# Minibinder mutations against a nuclear transport factor 2 family protein

The target is a nuclear transport factor 2 family protein from Flavobacteriaceae.

Target sequence: MTKINIQADCNNAPKKEFLKDFNIAFASADTDFLLNHVDENIQWTIYGDKKIEGKKHFEKAILEMKNYVADEMNIFTIITHGVEAAVNGSMKIKDSIYNFCDIYQFKSLGVKPLQKCILMLSKKIRP

Starting binder: GLLSPEEQKELIKKFEEEEITKELGMSVDEIIEKVKKDKSLYDEFSLLLLAVYAMYTNYGVMTKEEVGQFIIQFLKEELN

Computed backbone of the complex, before any changes:
């Protein structure tokens, strides 16, 4: 099971609470949650790797993630502004630790669905 | 918004300005001018800068070099 540590203060803000839950779902490969909260035309970009367009391709990508469930996740900061947001943290997957910073765009001023997700990862050089 | 253009410049200068400008082939002023032209990109970049600044200052989990690499990666992908 993924060990979760939330250091970010969500301040009872619905968008911050949602992004917390979305990232927890991502780390634990909760594919049903992820699929139910992205737009049909979701754009998911992993910088330096690949760009995925559309919910069907997004579904295939997240199903493969079930092989890479994180052992630990820290969420340090959640920032929202208009329809955009950023989340940063770290993940431990097997013997590697990754720092991440994600940029999100909601389809509307509401909380859901996400229409754009950019993931930036940096593998920590040994502590 | 979240950051003025001057605040964006200050954060870039804090995080490996020489490496960022070298990798992009642009001065900081040129970078800001390009980012300013697109409101969504401007807001996304402001969010990135605030997020990596927090990782560096508040949590101590990133070096300046690592922050600089996130900035470079974002700008290379978005500014062609």

All structures and outcomes here come from computed predictions, and no affinity has been measured.

## Contacts from both helices and a loop

Binder Glu66, in helix 5, only grazes target Asn99 and Lys124. What does Glu66Lys do? It is predicted to weaken binding greatly, and the mutant has no reliable placement on the target. A positive charge beside target Lys124 may be repelled.

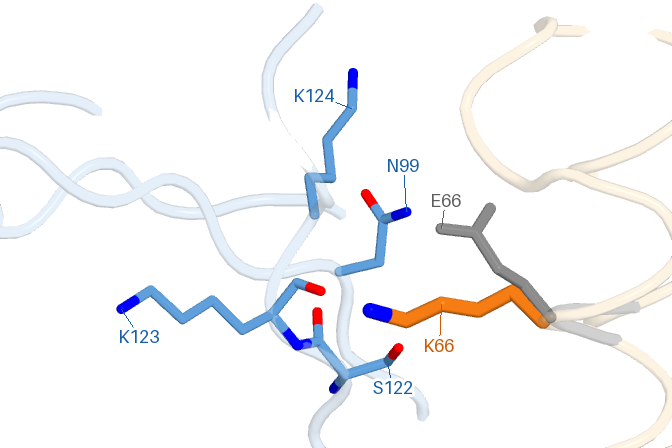
Glu66Lys overlaid on the earlier pose near target Asn99 and Lys124, with the old side chain gray, the new one orange and target residues blue. Each close-up shows one of several predicted models, with close polar atoms joined by dashes; the text counts only contacts that most of the models share.

Can Val52Tyr make more of a helix 4 position that just brushes target Asn88? Predicted binding is much weaker, with no dependable model of the complex. The space that accommodates valine may be too tight for an aromatic ring.

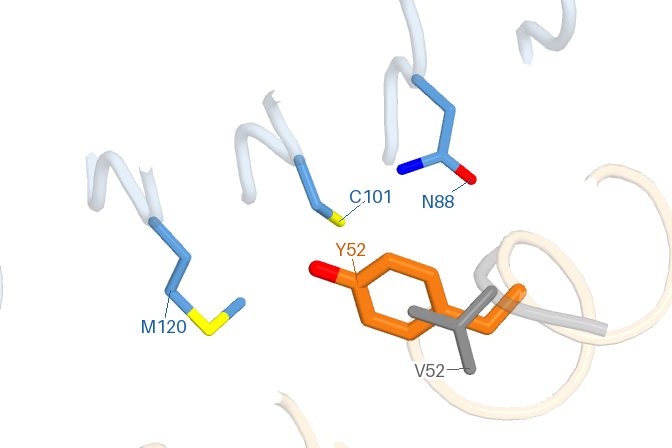
Val52Tyr with target Asn88, Cys101 and Met120.

Binder Tyr59, in helix 4, lies against target Gln7 and Phe76 and hydrogen-bonds to the latter's backbone. How does Tyr59Phe fare? Predicted binding falls sharply, and the binder's position becomes uncertain. Only the hydroxyl is removed, which suggests that its hydrogen bonding matters.

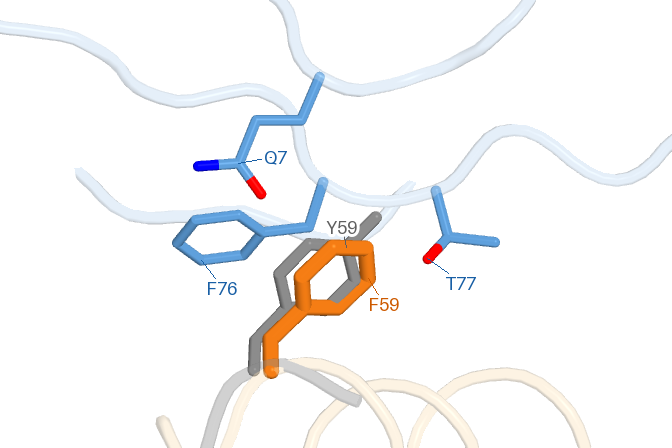
Tyr59Phe with target Gln7, Phe76 and Thr77.

What happens with Leu2Asn, in the binder's opening loop, where leucine rests on target His81? The mutation is predicted to weaken binding severely and leaves no trustworthy pose. A small polar amide probably covers the histidine ring less well than leucine.

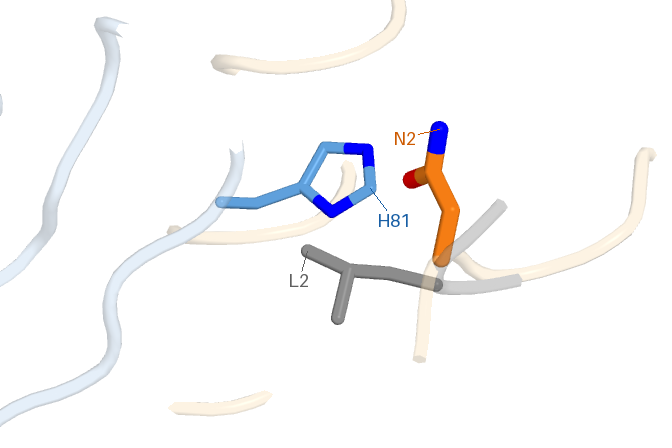
Leu2Asn overlaid on the earlier pose beside target His81.

## Helix 4 against the target's strands

Binder Leu47 sits on target Ile79, Glu84, Ala85 and Ala86. Does Leu47Ile make a difference? Predicted binding is about the same, so the starting design remains the running best. Isoleucine keeps those neighbors and adds target Thr80 and Ile103, although binder Ser40 and Ala51 each lose a hydrogen bond. A hydrophobic side chain of equal size seems to serve equally well.

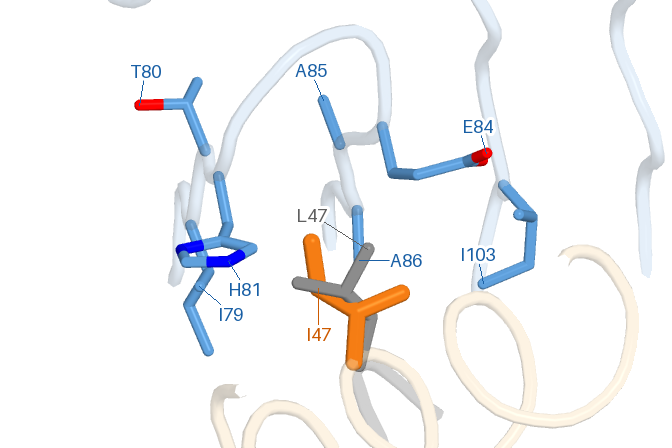
Leu47Ile with target Ile79, Thr80, Glu84, Ala85, Ala86 and Ile103.

Next door, binder Leu48 contacts target Cys101 and Met120. What follows from Leu48Pro? Predicted binding is far weaker, and no convincing complex emerges. Proline offers less hydrophobic surface and lacks the backbone NH that a helix relies on, so it may distort helix 4.

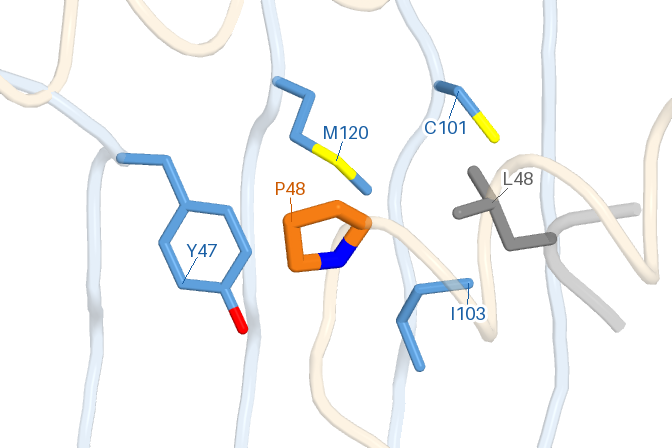
Leu48Pro overlaid on the earlier pose near target Cys101 and Met120.

What about Leu47Ala, at the leucine covering target Ile79 and Glu84 through Ala86? This is predicted to weaken binding greatly, with no reliable docking arrangement. A lone methyl group probably leaves empty the space that leucine and isoleucine fill.

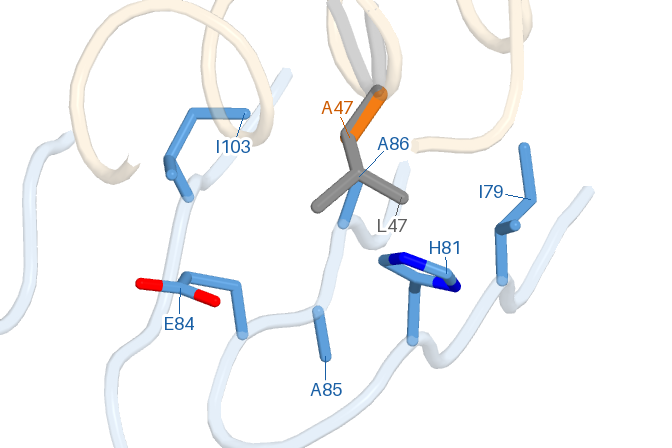
Leu47Ala overlaid on the earlier pose near target Ile79, Glu84, Ala85 and Ala86.

Binder Glu44 touches target Ile103 and Glu84, sharing the latter's charge, and forms a salt bridge with target Lys116. What is the net effect of Glu44Met? It is predicted to strengthen binding, and this mutant becomes the running best. Methionine keeps the Glu84 and Ile103 contacts but gives up the salt bridge. Elsewhere, binder Glu66 gains a hydrogen bond to target Asn99 and binder Ala51 loses one to target Asn88. Relieving the repulsion and placing a nonpolar chain against isoleucine likely outweigh the lost ion pair.

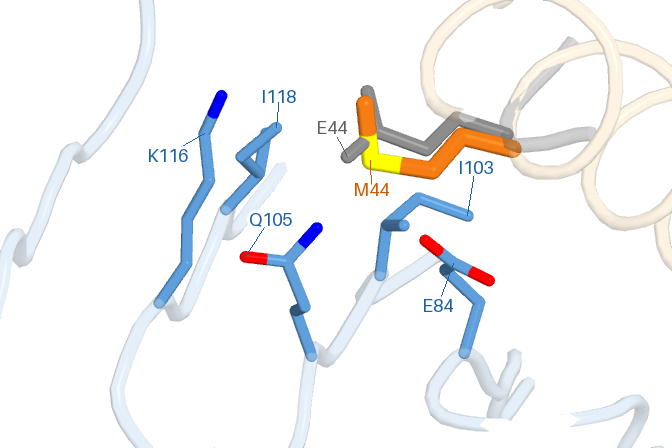
Glu44Met with target Glu84, Ile103 and Lys116.

With Met44 in place, binder Leu47 touches target Ile79, Glu84 and Ala85. How does Leu47Tyr compare? Predicted binding is much weaker. Tyrosine reaches target His81 and hydrogen-bonds to its backbone, but loses Ala85, while binder Met44 parts from target Glu84. Taken with the isoleucine and alanine mutants, this suggests a site suited to medium-sized aliphatic residues.

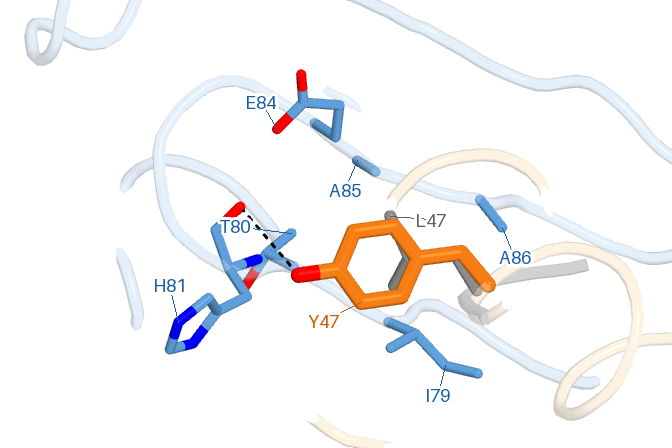
Leu47Tyr with target Ile79, His81, Glu84 and Ala85.

## Helix 5 around target Tyr47

Binder Phe74 leans on target Tyr47 and Met120. What does Phe74Val change? The mutation is predicted to weaken binding. Valine still touches both residues, but presumably buries less of their surface than the ring does.

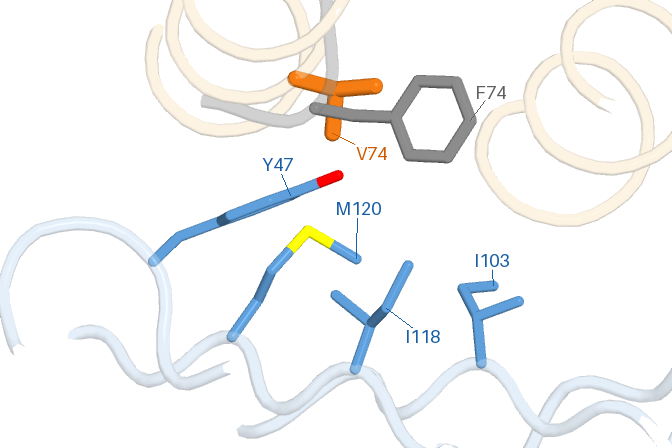
Phe74Val with target Tyr47, Ile118 and Met120.

What comes of Gln73Glu, where the binder's glutamine only skims target Tyr47, Met120 and Leu121? Predicted binding is essentially unchanged, and the running best keeps glutamine. Glutamate settles against Tyr47. The two side chains have nearly the same shape, and the added charge appears to matter little here.

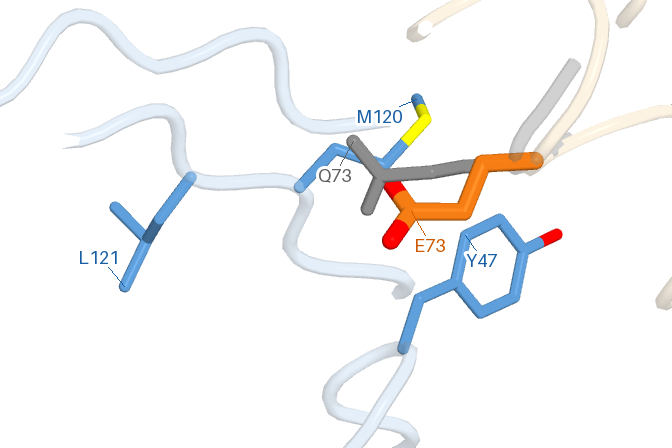
Gln73Glu with target Tyr47, Met120 and Leu121.

Binder Glu77 also lies against target Tyr47. How does the charge reversal Glu77Arg turn out? Predicted binding drops steeply. Arginine leaves Tyr47 for target Thr45 and Lys51, and binder Glu78 loses its hydrogen bond to Tyr47. Repulsion from Lys51 and the disrupted tyrosine contacts are plausible causes.

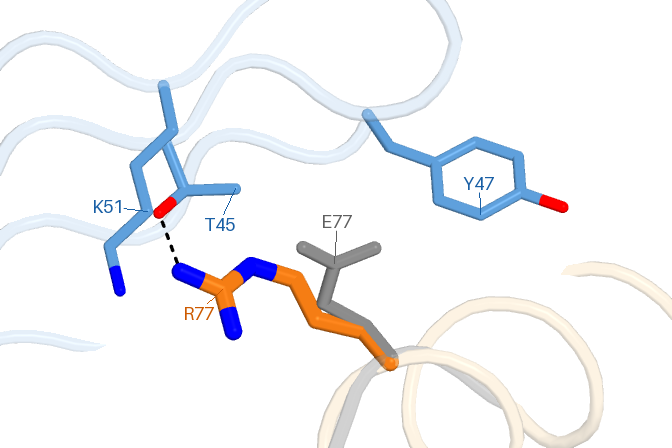
Glu77Arg with target Thr45, Tyr47 and Lys51.

## In and around the contact faces of helices 4 and 5

Binder Asn58, in helix 4, makes no consistent contact with the target. Does Asn58Glu matter? Predicted binding is stronger, and Glu58 joins Met44 in the running best. Glutamate makes no lasting contact either. Elsewhere, binder Ala51 regains its backbone hydrogen bond to target Asn88, and binder Met55 trades target Gly89 for Asn99. Similar shifts occur in mutants that fare worse, so they do not explain the gain. Glutamate's greater preference for helices may contribute.

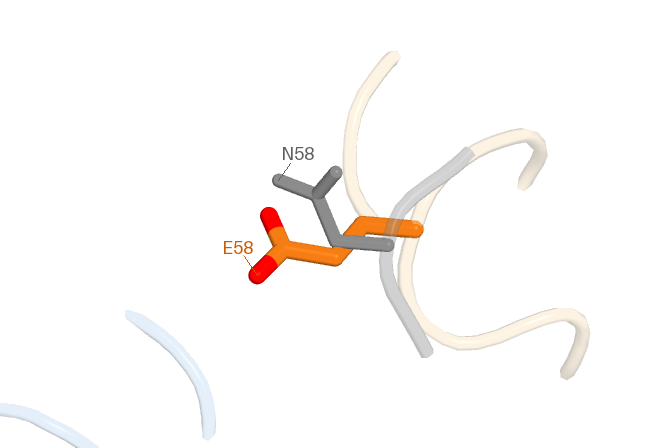
Asn58Glu, with no target residue near enough to draw.

Binder Gly68, in helix 5, also has no regular partner on the target. What is the effect of Gly68Ala? It is predicted to weaken binding. Alanine forms no steady contact, while several others rearrange, including the loss of binder Leu48's contact with target Met120. The extra methyl might alter how the binder's helices fit together, but the cause is unclear.

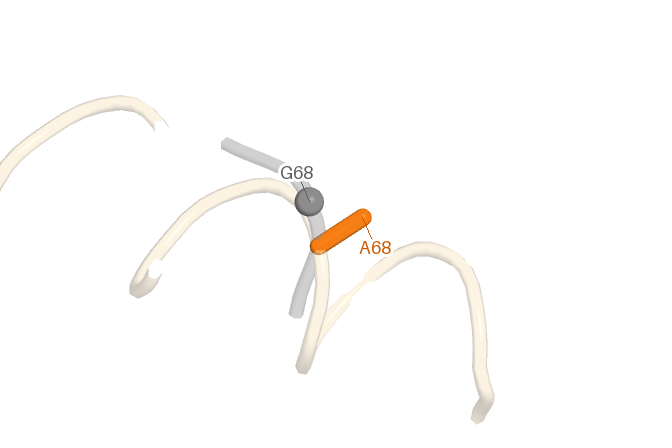
Gly68Ala, with no target residue within drawing range.

In the running best, binder Tyr59 rests on target Phe76 and hydrogen-bonds to both its backbone and target Thr77. Where does Tyr59Asn lead? Predicted binding is weaker. Asparagine still touches Phe76 but makes neither hydrogen bond. Together with Tyr59Phe, this suggests that the site needs a polar group held at the reach of tyrosine's ring.

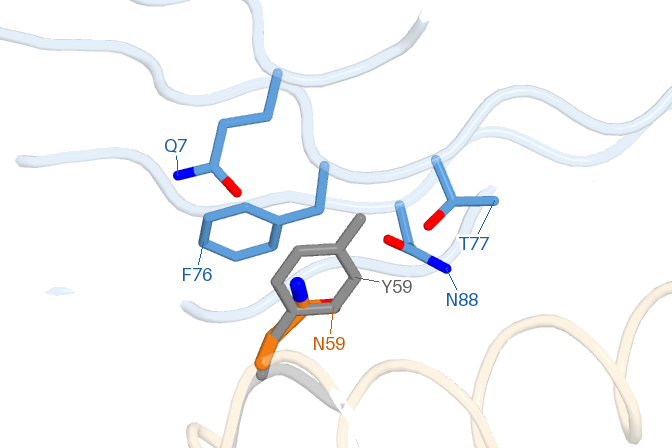
Tyr59Asn with target Gln7, Phe76 and Thr77.

Binder Glu78, in helix 5, hydrogen-bonds to target Tyr47 and by now forms a salt bridge with target Lys116. What does Glu78Phe bring? The mutant's predicted binding is far weaker. Phenylalanine meets target Ile118 but can make neither polar interaction, and that hydrophobic contact is apparently a poor exchange.

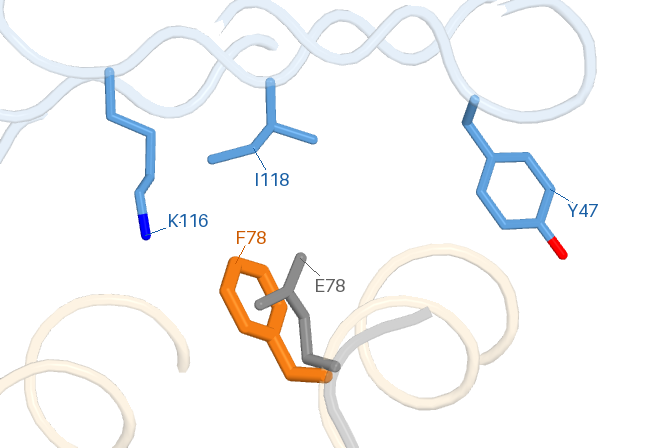
Glu78Phe with target Tyr47, Lys116 and Ile118.

Binder Tyr53, in helix 4, has no persistent contact with the target. How does Tyr53Ser compare with the running best? It is predicted to strengthen binding and is carried forward. Serine has no steady target partner either, and no contacts change elsewhere, so the interface offers no explanation. An effect within the binder itself is possible.

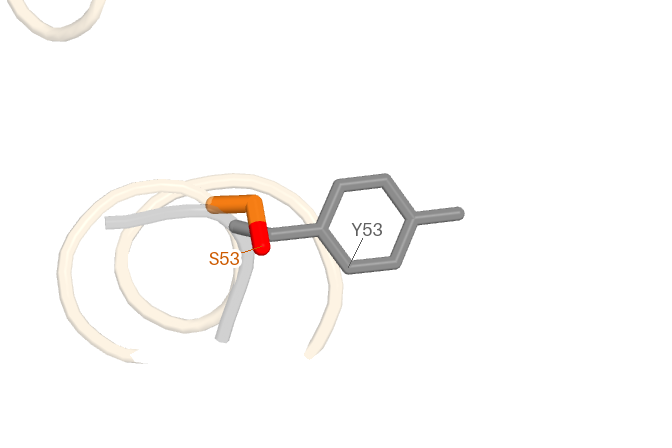
Tyr53Ser, with no target residue close enough to show.

## The resulting interface

The best design overall carries Glu44Met, Tyr53Ser and Asn58Glu. Its predicted binding is much stronger than that of the starting design, and its interface is modelled with confidence.

Final binder: GLLSPEEQKELIKKFEEEEITKELGMSVDEIIEKVKKDKSLYDMFSLLLLAVSAMYTEYGVMTKEEVGQFIIQFLKEELN

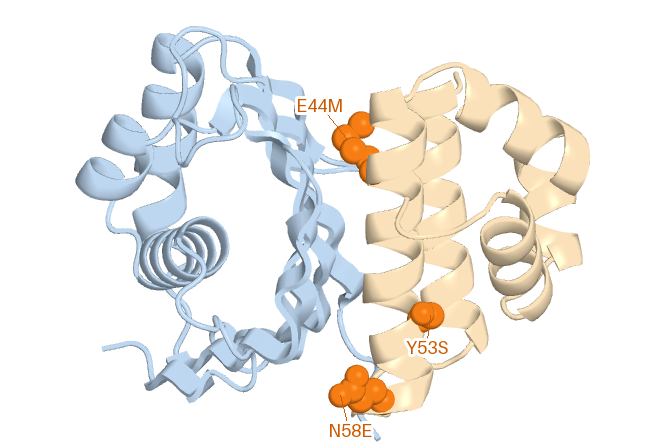
The whole final complex, with the target pale blue, the binder pale orange and the side chains that differ from the start as orange spheres.

## What this target wants from a binder

The predictions favor hydrophobic side chains laid across the target's strands. On the binder, that means methionine at 44 against target Ile103 and Glu84, leucine or isoleucine at 47 over target Ile79, and leucine at 48 against target Met120. They also favor binder Leu2 on target His81, a compact valine at binder position 52, and the ring of binder Phe74 beside target Tyr47. Binder Met55 and Phe70 make broad contacts but were not varied.

The favored polar anchors are binder Tyr59, hydrogen-bonded to target Thr77 and the Phe76 backbone, and binder Glu78, paired with target Tyr47 and Lys116. Binder position 73 accepts glutamine or glutamate. Away from direct contact, the predictions prefer Ser53, Glu58 and Gly68 in the binder, for uncertain reasons.

They argue against like charges meeting: glutamate at binder position 44 near target Glu84, or a positive charge at 66 or 77 near target lysines. They also disfavor proline at binder position 48, tyrosine at 47 or 52, shrinking 47 or 74, and removing the hydrogen-bonding groups at 59 or 78.